# Mutating a nanobody against the toxin YoeB

The surface of the bacterial toxin YoeB that this nanobody covered was a hydrophobic patch of strands and loops. Arginines bordered it near the start of a helix, and a nearby loop carried a glutamate.

Target sequence: MISFRERAWDDYLFWQQTNKAIHKRINLLIKDIQRNPFEGIGKPEPLKYEFSGFWSRRIDDEHRLVYTFIDDNLIIVQCRYHY

Starting nanobody: QVQLVESGGGLVQAGGSLRLSCAASGFTLDDYTYAWFRRAPGKEREFVAAIVGLTGMTFYTDSVKGRFTISRDHAKNTVSLQMNSLRPEDTAVYYCAAGDLVRSRPRPEDYDYWGQGTRVTVSA

The two are predicted to dock like this:
Amino acid sequence: MISFRERAWDDYLFWQQTNKAIHKRINLLIKDIQRNPFEGIGKPEPLKYEFSGFWSRRIDDEHRLVYTFIDDNLIIVQCRYHY
Amino acid sequence: QVQLVESGGGLVQAGGSLRLSCAASGFTLDDYTYAWFRRAPGKEREFVAAIVGLTGMTFYTDSVKGRFTISRDHAKNTVSLQMNSLRPEDTAVYYCAAGDLVRSRPRPEDYDYWGQGTRVTVSA
Repeated sequence: MISFRERAWDDYLFWQQTNKAIHKRINLLIKDIQRNPFEGIGKPEPLKYEFSGFWSRRIDDEHRLVYTFIDDNLIIVQCRYHY
Repeated sequence: QVQLVESGGGLVQAGGSLRLSCAASGFTLDDYTYAWFRRAPGKEREFVAAIVGLTGMTFYTDSVKGRFTISRDHAKNTVSLQMNSLRPEDTAVYYCAAGDLVRSRPRPEDYDYWGQGTRVTVSA
């Protein structure tokens, strides 16, 4: 199951309305995460100590897709701006 | 709207314990990272501990590791700081803060919401 936290959903809708290329890139990243949670496209990187358990993928130079897994559920926590 | 309110401060002898509570009214705990900061007399606010609401992952400044425990309670919608083996240098006003789930480091400017503070005094 995939769930979006409130900020992540706001970010996702923003891209859907304003930039279809970025929206499509985010969809590709999410599909890749489902197949390969910690390897693959977008230079997967774990976040540092106080936020360990979160991972990022590059959307572009400015934007990151930040996610984690809880009980095998993929949780998207943001997909606009850098952390 | 949303509000952070600290409680549980007071006077305690060195070696004693105290439990601080932060009521996070209007917050969905899982959507924020919560932190305790403290300000000793004549000093700048310093980071004490943080908990990521979504995951429960915690982080502590070195001087409190092994003595302080931050925790969260979804049922009460609170964040707590259990402080054991208290020392006179722990004397400060303690503040609860909330910010985005992920932060690059534990700085006061990375937190958007702040409580009023609760005073902790540790006597020798």

Structures and outcomes were computed rather than measured, with each mutation judged by how a prediction model rated the interface. Residues are numbered sequentially along each chain, without an antibody numbering scheme.

All three of the nanobody's binding loops, CDR1 to CDR3, met the target. Each trial mutated the working design, meaning the best nanobody so far, and only mutations from advantageous trials were carried forward.

## Trial 1: Ser104→Phe

Ser104 in CDR3 only grazed the target's Glu50 and Phe51. Replacing it with phenylalanine was predicted to be damaging. The variant could not be placed reliably on YoeB, perhaps because a large ring did not fit beside that loop.

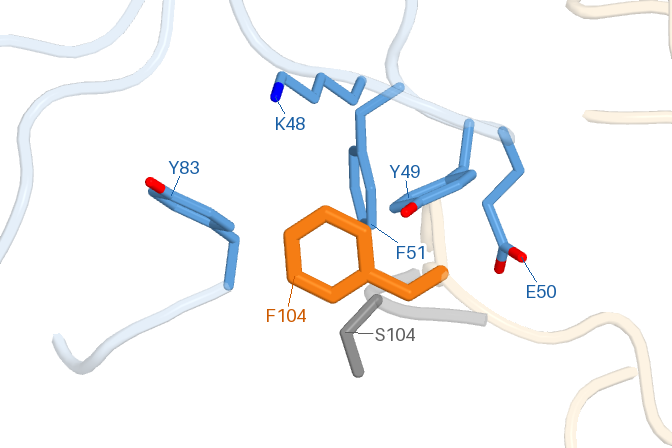
Ser104→Phe, with the old side chain gray, the new one orange, and target residues including Glu50 and Phe51 blue. Here and below, any dashes link polar atoms that lie close in one sampled model; the description keeps to bonds found in a majority of the models.

## Trial 2: Pro106→Ser

Pro106 in CDR3 lightly brushed the target's Glu50. Serine here was predicted to be advantageous and entered the working design. It made no lasting target contact, but the binder's Met57 now rested against Glu50. Removing proline's backbone constraint may have let the loops settle differently.

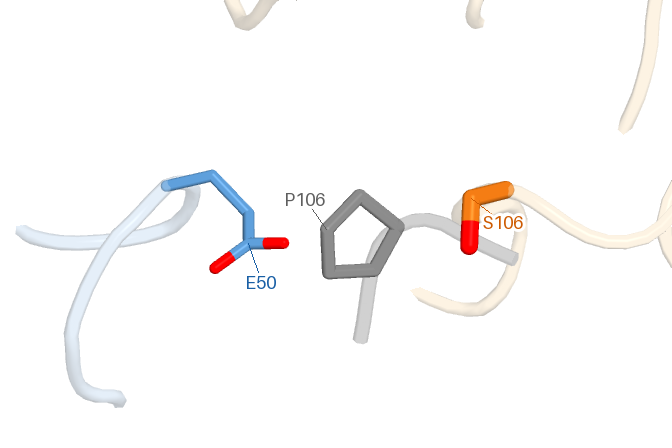
Pro106→Ser beside the target's Glu50.

## Trial 3: Leu54→Trp

Leu54 in CDR2 lay against the target's Phe54 and Ile70. The prediction for tryptophan was severely damaging, and no dependable binding arrangement emerged. Tryptophan is also hydrophobic, so its size or shape was the likelier problem.

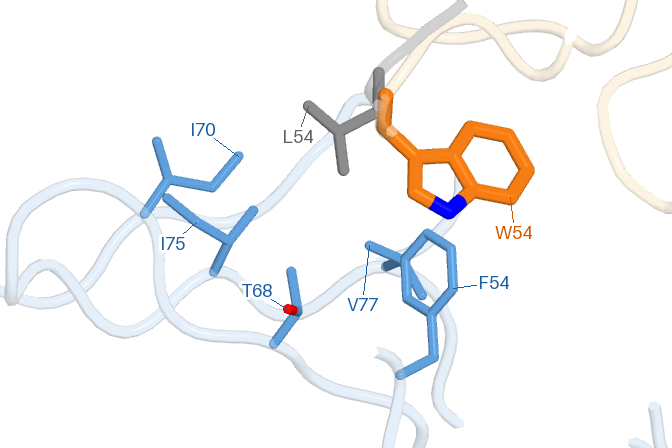
Leu54→Trp laid onto the earlier design's pose, near the target's Phe54, Ile70 and Ile75.

## Trial 4: Asp31→His and Met57→Arg

Asp31 in CDR1 formed a salt bridge with the target's Arg5, close to the like-charged Glu6, while Met57 in CDR2 touched the target's Glu50. Together, histidine and arginine were predicted to be strongly damaging. The pose became uncertain. Losing the acid beside Arg5 was a plausible cause, though this trial alone could not separate the mutations.

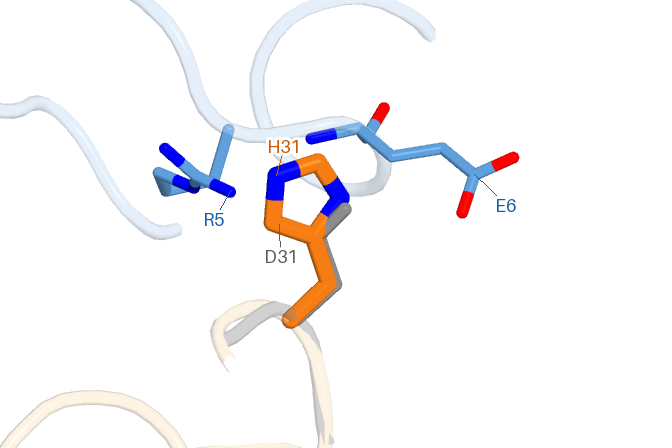
Asp31→His superimposed on the earlier design's pose, with the target's Arg5 and Glu6.

## Trial 5: Asp100→Tyr and Arg103→Ala

In CDR3, Asp100 made a salt bridge with the target's Arg7, and Arg103 just reached the target's His82. Substituting tyrosine and alanine was highly damaging in the prediction, which left the nanobody's placement unresolved. Tyrosine cannot supply the charge that paired with Arg7, although trimming the binder's arginine may also have mattered.

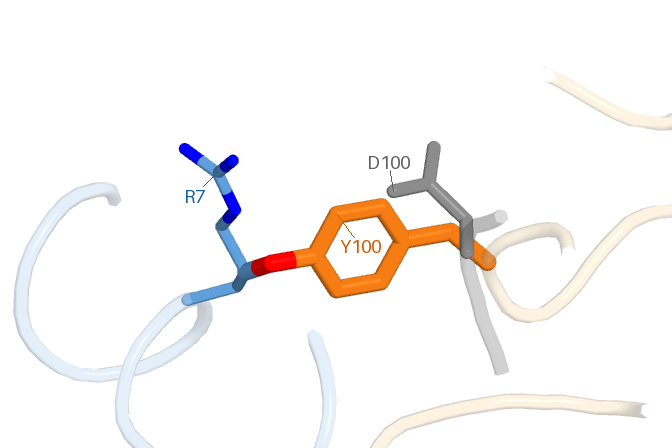
Asp100→Tyr beside the target's Arg7.

## Trial 6: Tyr32→His and Met57→Arg

Tyr32 in CDR1 hydrogen-bonded to the target's Glu6, and Met57 leaned on the target's Glu50. This pair of mutations was predicted to be advantageous, and both were kept.

His32 only skimmed Glu6, while Arg57 maintained the Glu50 contact and added a hydrogen bond to the target's Ser52. A long, positive side chain may suit this polar, acidic loop, but neither mutation was tested alone. Since Arg57 was acceptable here, suspicion for trial 4 fell on Asp31→His.

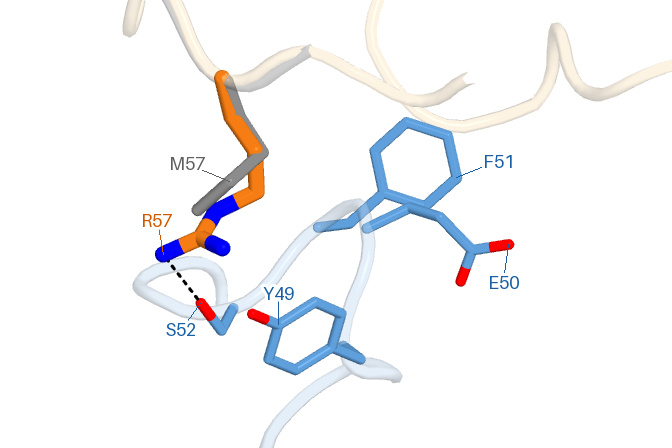
Met57→Arg along the target's loop from Tyr49 to Ser52.

## Trial 7: Leu54→Ile and Val102→Tyr

The binder's Leu54 met the target's Phe54 and Ile70, and Val102 in CDR3 nestled among the target's Leu47, Phe51, Phe54 and Val66. Isoleucine and tyrosine together were predicted to be severely damaging.

Ile54 additionally reached the target's Arg5 and Ile75. Tyr102 left Phe51 and extended to the target's Val77, Gln78 and Tyr83, hydrogen-bonding to Gln78. Despite further gains elsewhere, the binder's Asp100 lost its salt bridge and Arg57 lost its Glu50 contact. The larger ring may have shifted the interface, trading valuable interactions for less useful ones.

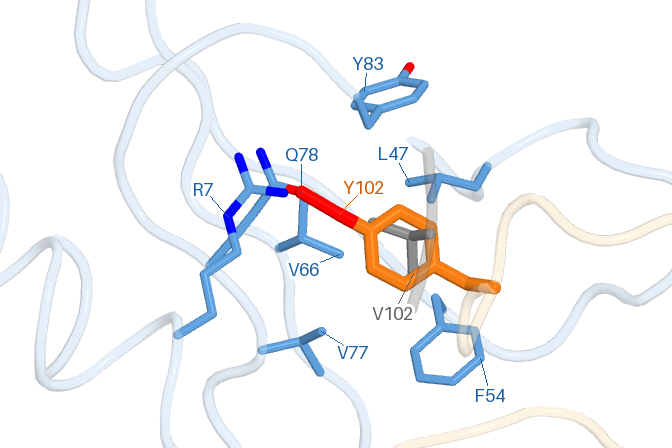
Val102→Tyr among target residues including Leu47, Phe54, Val66, Gln78 and Tyr83.

## Trial 8: Asp31→Phe and Val52→Ile

The binder's Asp31 paired with the target's Arg5 and now also hydrogen-bonded to the Glu6 backbone. Val52 in CDR2 sat against the target's Phe51 and Phe54. The model rated the mutations very damaging and found no convincing pose. Phenylalanine can make neither of aspartate's polar interactions, and isoleucine may have added crowding.

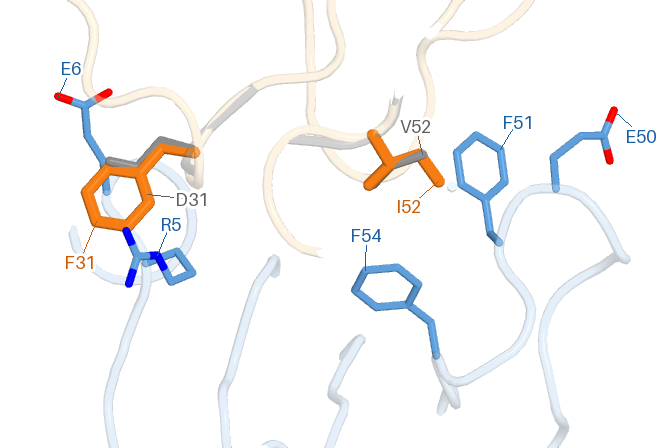
Asp31→Phe and Val52→Ile laid onto the earlier design's pose, with the target's Arg5, Glu6, Phe51 and Phe54.

## Trial 9: Arg57→Tyr and Asp112→Arg

The binder's Arg57 contacted the target's Glu50 and Ser52, whereas Asp112 in CDR3 had no consistent partner on YoeB. The mutations were predicted to be tolerated, with essentially no change, so the working design stayed as it was.

Tyr57 lay against the target's Tyr49 and Glu50, and Arg112 remained unengaged. The binder's Leu101 gained contact with the target's Phe54, while Val102 lost the target's Leu47. Aromatic packing may have offset the missing hydrogen bond.

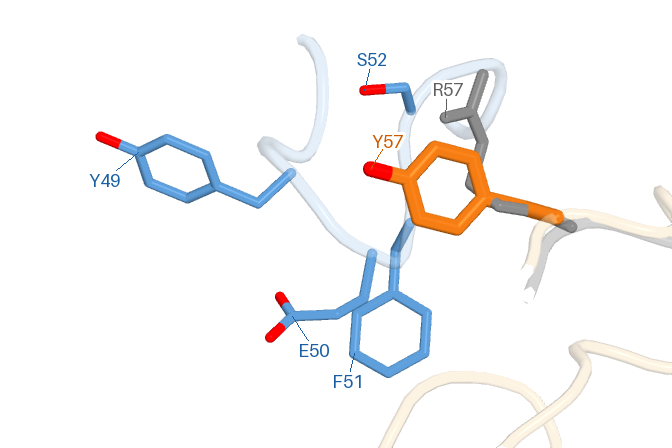
Arg57→Tyr near the target's Tyr49, Glu50, Phe51 and Ser52.

## Trial 10: Thr28→Asp and Tyr34→Phe

In CDR1, Thr28 made glancing contact with the target's Arg5, and Tyr34 had no persistent target contact. Aspartate and phenylalanine were predicted to be advantageous, and both joined the working design.

Asp28 formed a salt bridge with Arg5, Phe34 stayed off the target, and the binder's Leu101 picked up the target's Phe54. The new charge pair was the most visible explanation, although Phe34 could have helped indirectly.

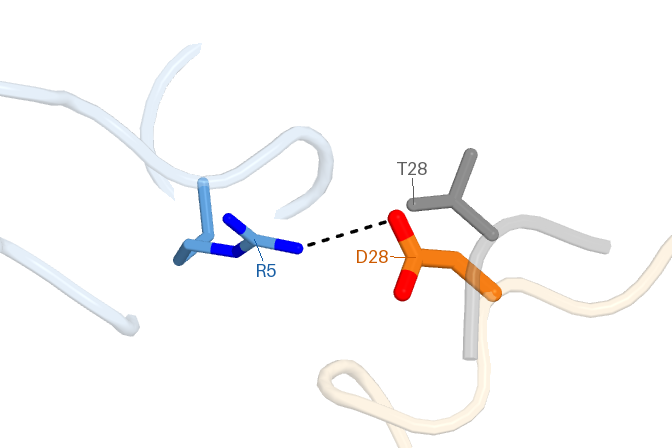
Thr28→Asp beside the target's Arg5.

## Trial 11: Val52→Ile and Leu101→Ile

The binder's Val52 touched the target's Phe51 and Phe54, and Leu101 in CDR3 spanned the target's Phe54 and Val77. Isoleucine at both positions came out as damaging in the prediction.

Those contacts survived, and Ile52 also reached the target's Glu50. Some packing appeared elsewhere, but a salt bridge between the binder's Arg105 and Glu50 disappeared. Small changes of shape at the center may have disturbed the rim.

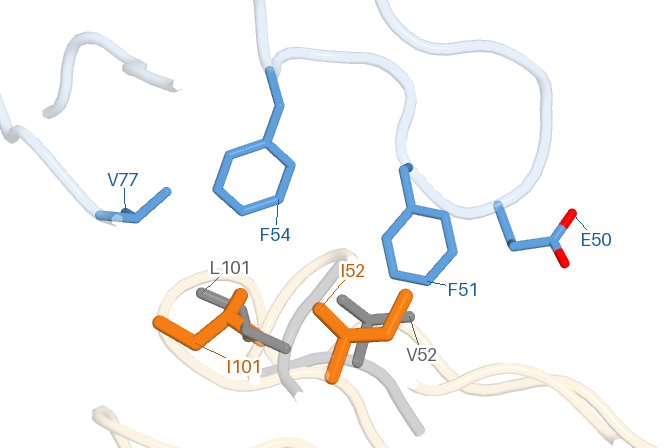
Val52→Ile and Leu101→Ile with the target's Glu50, Phe51, Phe54 and Val77.

## Trial 12: Asp30→Tyr and Arg57→Lys

Asp30 in CDR1 scarcely met the target's Arg5, and Arg57 rested on the target's Glu50. The combination was predicted to be highly damaging.

Tyr30 remained peripheral, and Lys57 kept the Glu50 contact and hydrogen-bonded to the target's Ser52, so local contacts did not explain the drop. The cause may have been indirect, as the binder's Leu101 lost the target's Phe54 and Arg105 lost its salt bridge.

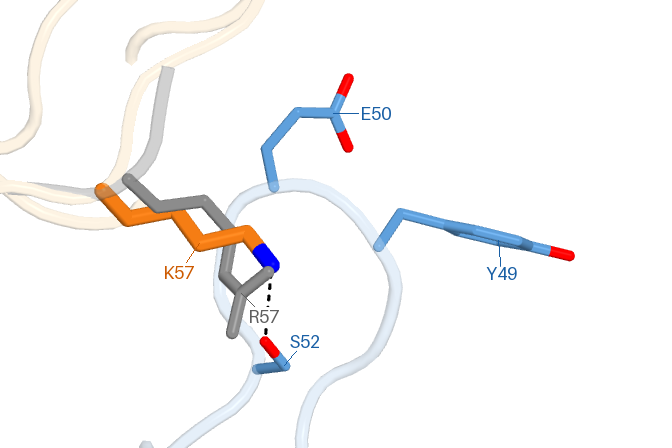
Arg57→Lys near the target's Tyr49, Glu50 and Ser52.

## Trial 13: Asp31→Gln and Arg57→Tyr

The binder's Asp31 and Arg57 engaged the target's Arg5 and Glu50, respectively. With glutamine and tyrosine in their places, the predicted effect was strongly damaging, and no trustworthy pose remained. Tyr57 had been tolerated in trial 9, which made the loss of Asp31 the likelier cause.

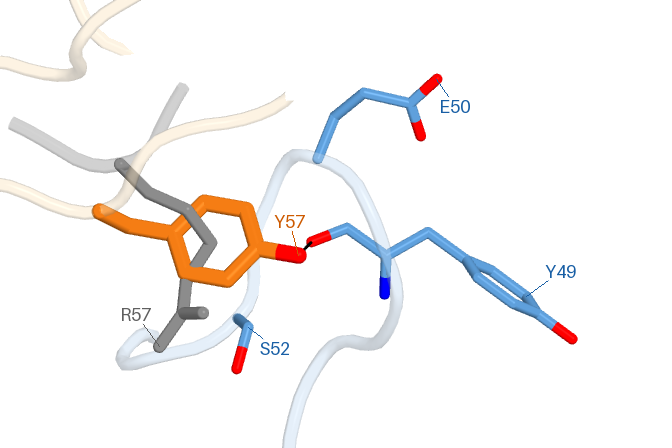
Arg57→Tyr with the target's Tyr49, Glu50 and Ser52.

## Trial 14: Phe59→His and Arg105→Tyr

Phe59 in CDR2 lay against the target's Glu50. Arg105 in CDR3 formed a salt bridge with the same glutamate and touched the target's Phe51. Mutating both was predicted to be severely damaging, leaving the complex poorly defined. Removing the positive charge while altering the nearby ring probably loosened the modelled hold on this loop.

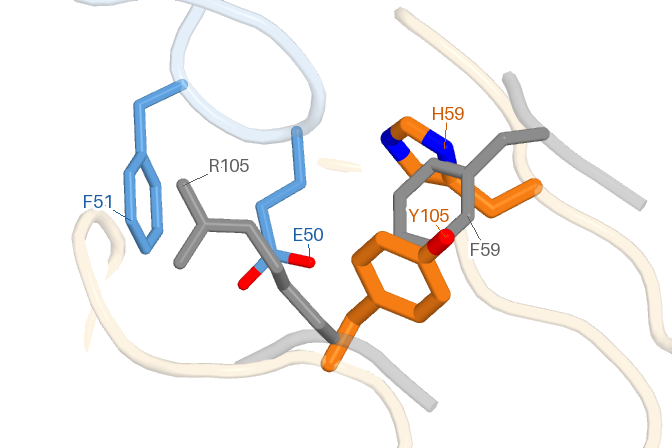
Arg105→Tyr and Phe59→His around the target's Glu50 and Phe51.

## Trial 15: Asp100→Tyr and Ser104→Asn

The binder's Asp100 paired with the target's Arg7, and Ser104 grazed the target's Phe51. Tyrosine and asparagine were very damaging according to the model, which could not position the nanobody with confidence. Both trials that removed Asp100 fared badly, suggesting that its salt bridge mattered, though neither isolated it.

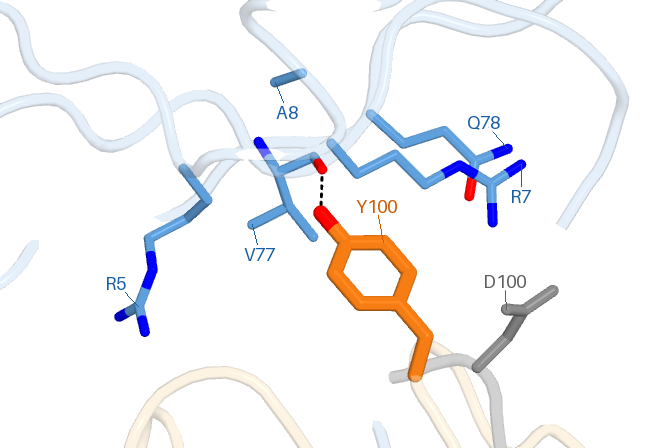
Asp100→Tyr among target residues including Arg5, Arg7 and Gln78.

## Trial 16: Asp31→Glu

The binder's Asp31, bridged to the target's Arg5 and close to its Glu6, was lengthened by one carbon to glutamate. This was predicted to be strongly damaging, with no reliable pose. Charge alone was apparently insufficient: the longer side chain may have misaligned with Arg5 or approached Glu6 too closely.

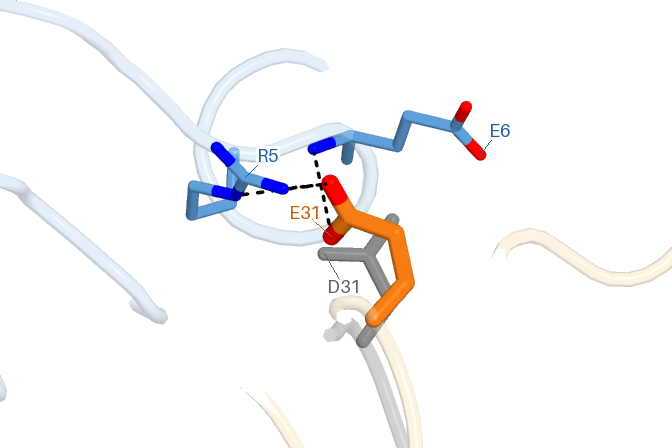
Asp31→Glu beside the target's Arg5 and Glu6.

## Trial 17: Leu54→Val and Ser104→Arg

The binder's Leu54 covered the target's Phe54 and Ile70, while Ser104 brushed the target's Phe51. Valine and arginine were predicted to be highly damaging, and the binding arrangement became uncertain. Valine may have fallen short of the hydrophobic patch, arginine may have crowded the loop, or both.

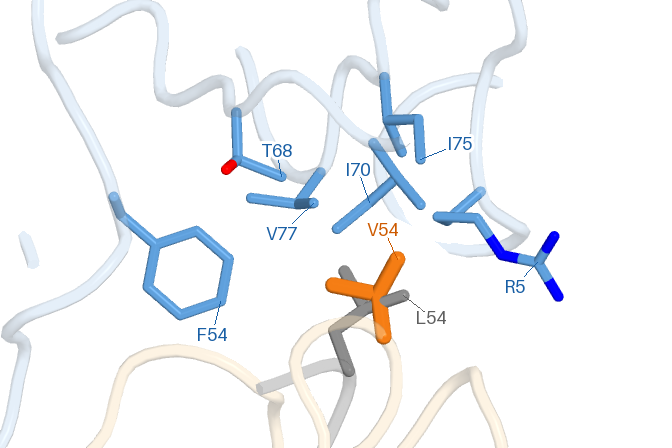
Leu54→Val near target residues including Phe54, Ile70 and Ile75.

## The design with Thr28→Asp, Tyr32→His, Tyr34→Phe, Met57→Arg and Pro106→Ser

The best design was the one from trial 10, which also carried the mutations of trials 2 and 6. It ranked far above the start in the predictions, although confidence in its modelled interface was moderate.

Final nanobody: QVQLVESGGGLVQAGGSLRLSCAASGFDLDDHTFAWFRRAPGKEREFVAAIVGLTGRTFYTDSVKGRFTISRDHAKNTVSLQMNSLRPEDTAVYYCAAGDLVRSRSRPEDYDYWGQGTRVTVSA

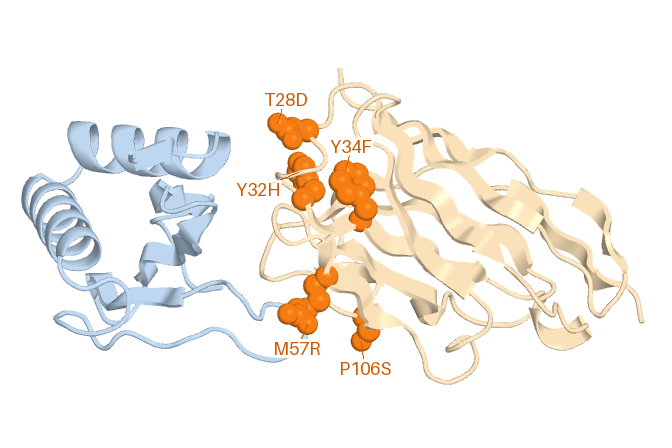
The whole final complex, with YoeB pale blue, the nanobody pale orange, and side chains that differ from the start as orange spheres.

## What YoeB wants from a binder

At the center, the predictions favored modestly sized aliphatic side chains. The binder's Val52, Leu54, Leu101 and Val102, joined by Thr55, surrounded the target's Phe54 and covered its hydrophobic neighbors. Tryptophan at binder position 54 was disfavored on its own, and even a conservative pair of isoleucines at 52 and 101 lost ground.

Around that center, the predictions favored complementary charges. The binder's Asp28 and Asp31 faced the target's Arg5, Asp100 faced its Arg7, and Arg105 faced its Glu50. The evidence was clearest for Asp31, where even glutamate was a poor substitute. The binder's Phe59 and Arg57 also lined the Glu50 loop, with tyrosine an apparently acceptable alternative at 57, and serine was preferred at binder positions 104 and 106.

The predictions argued against removing these salt bridges, adding bulk at the center or at binder position 104, and accepting extra packing at the cost of an established charge pair.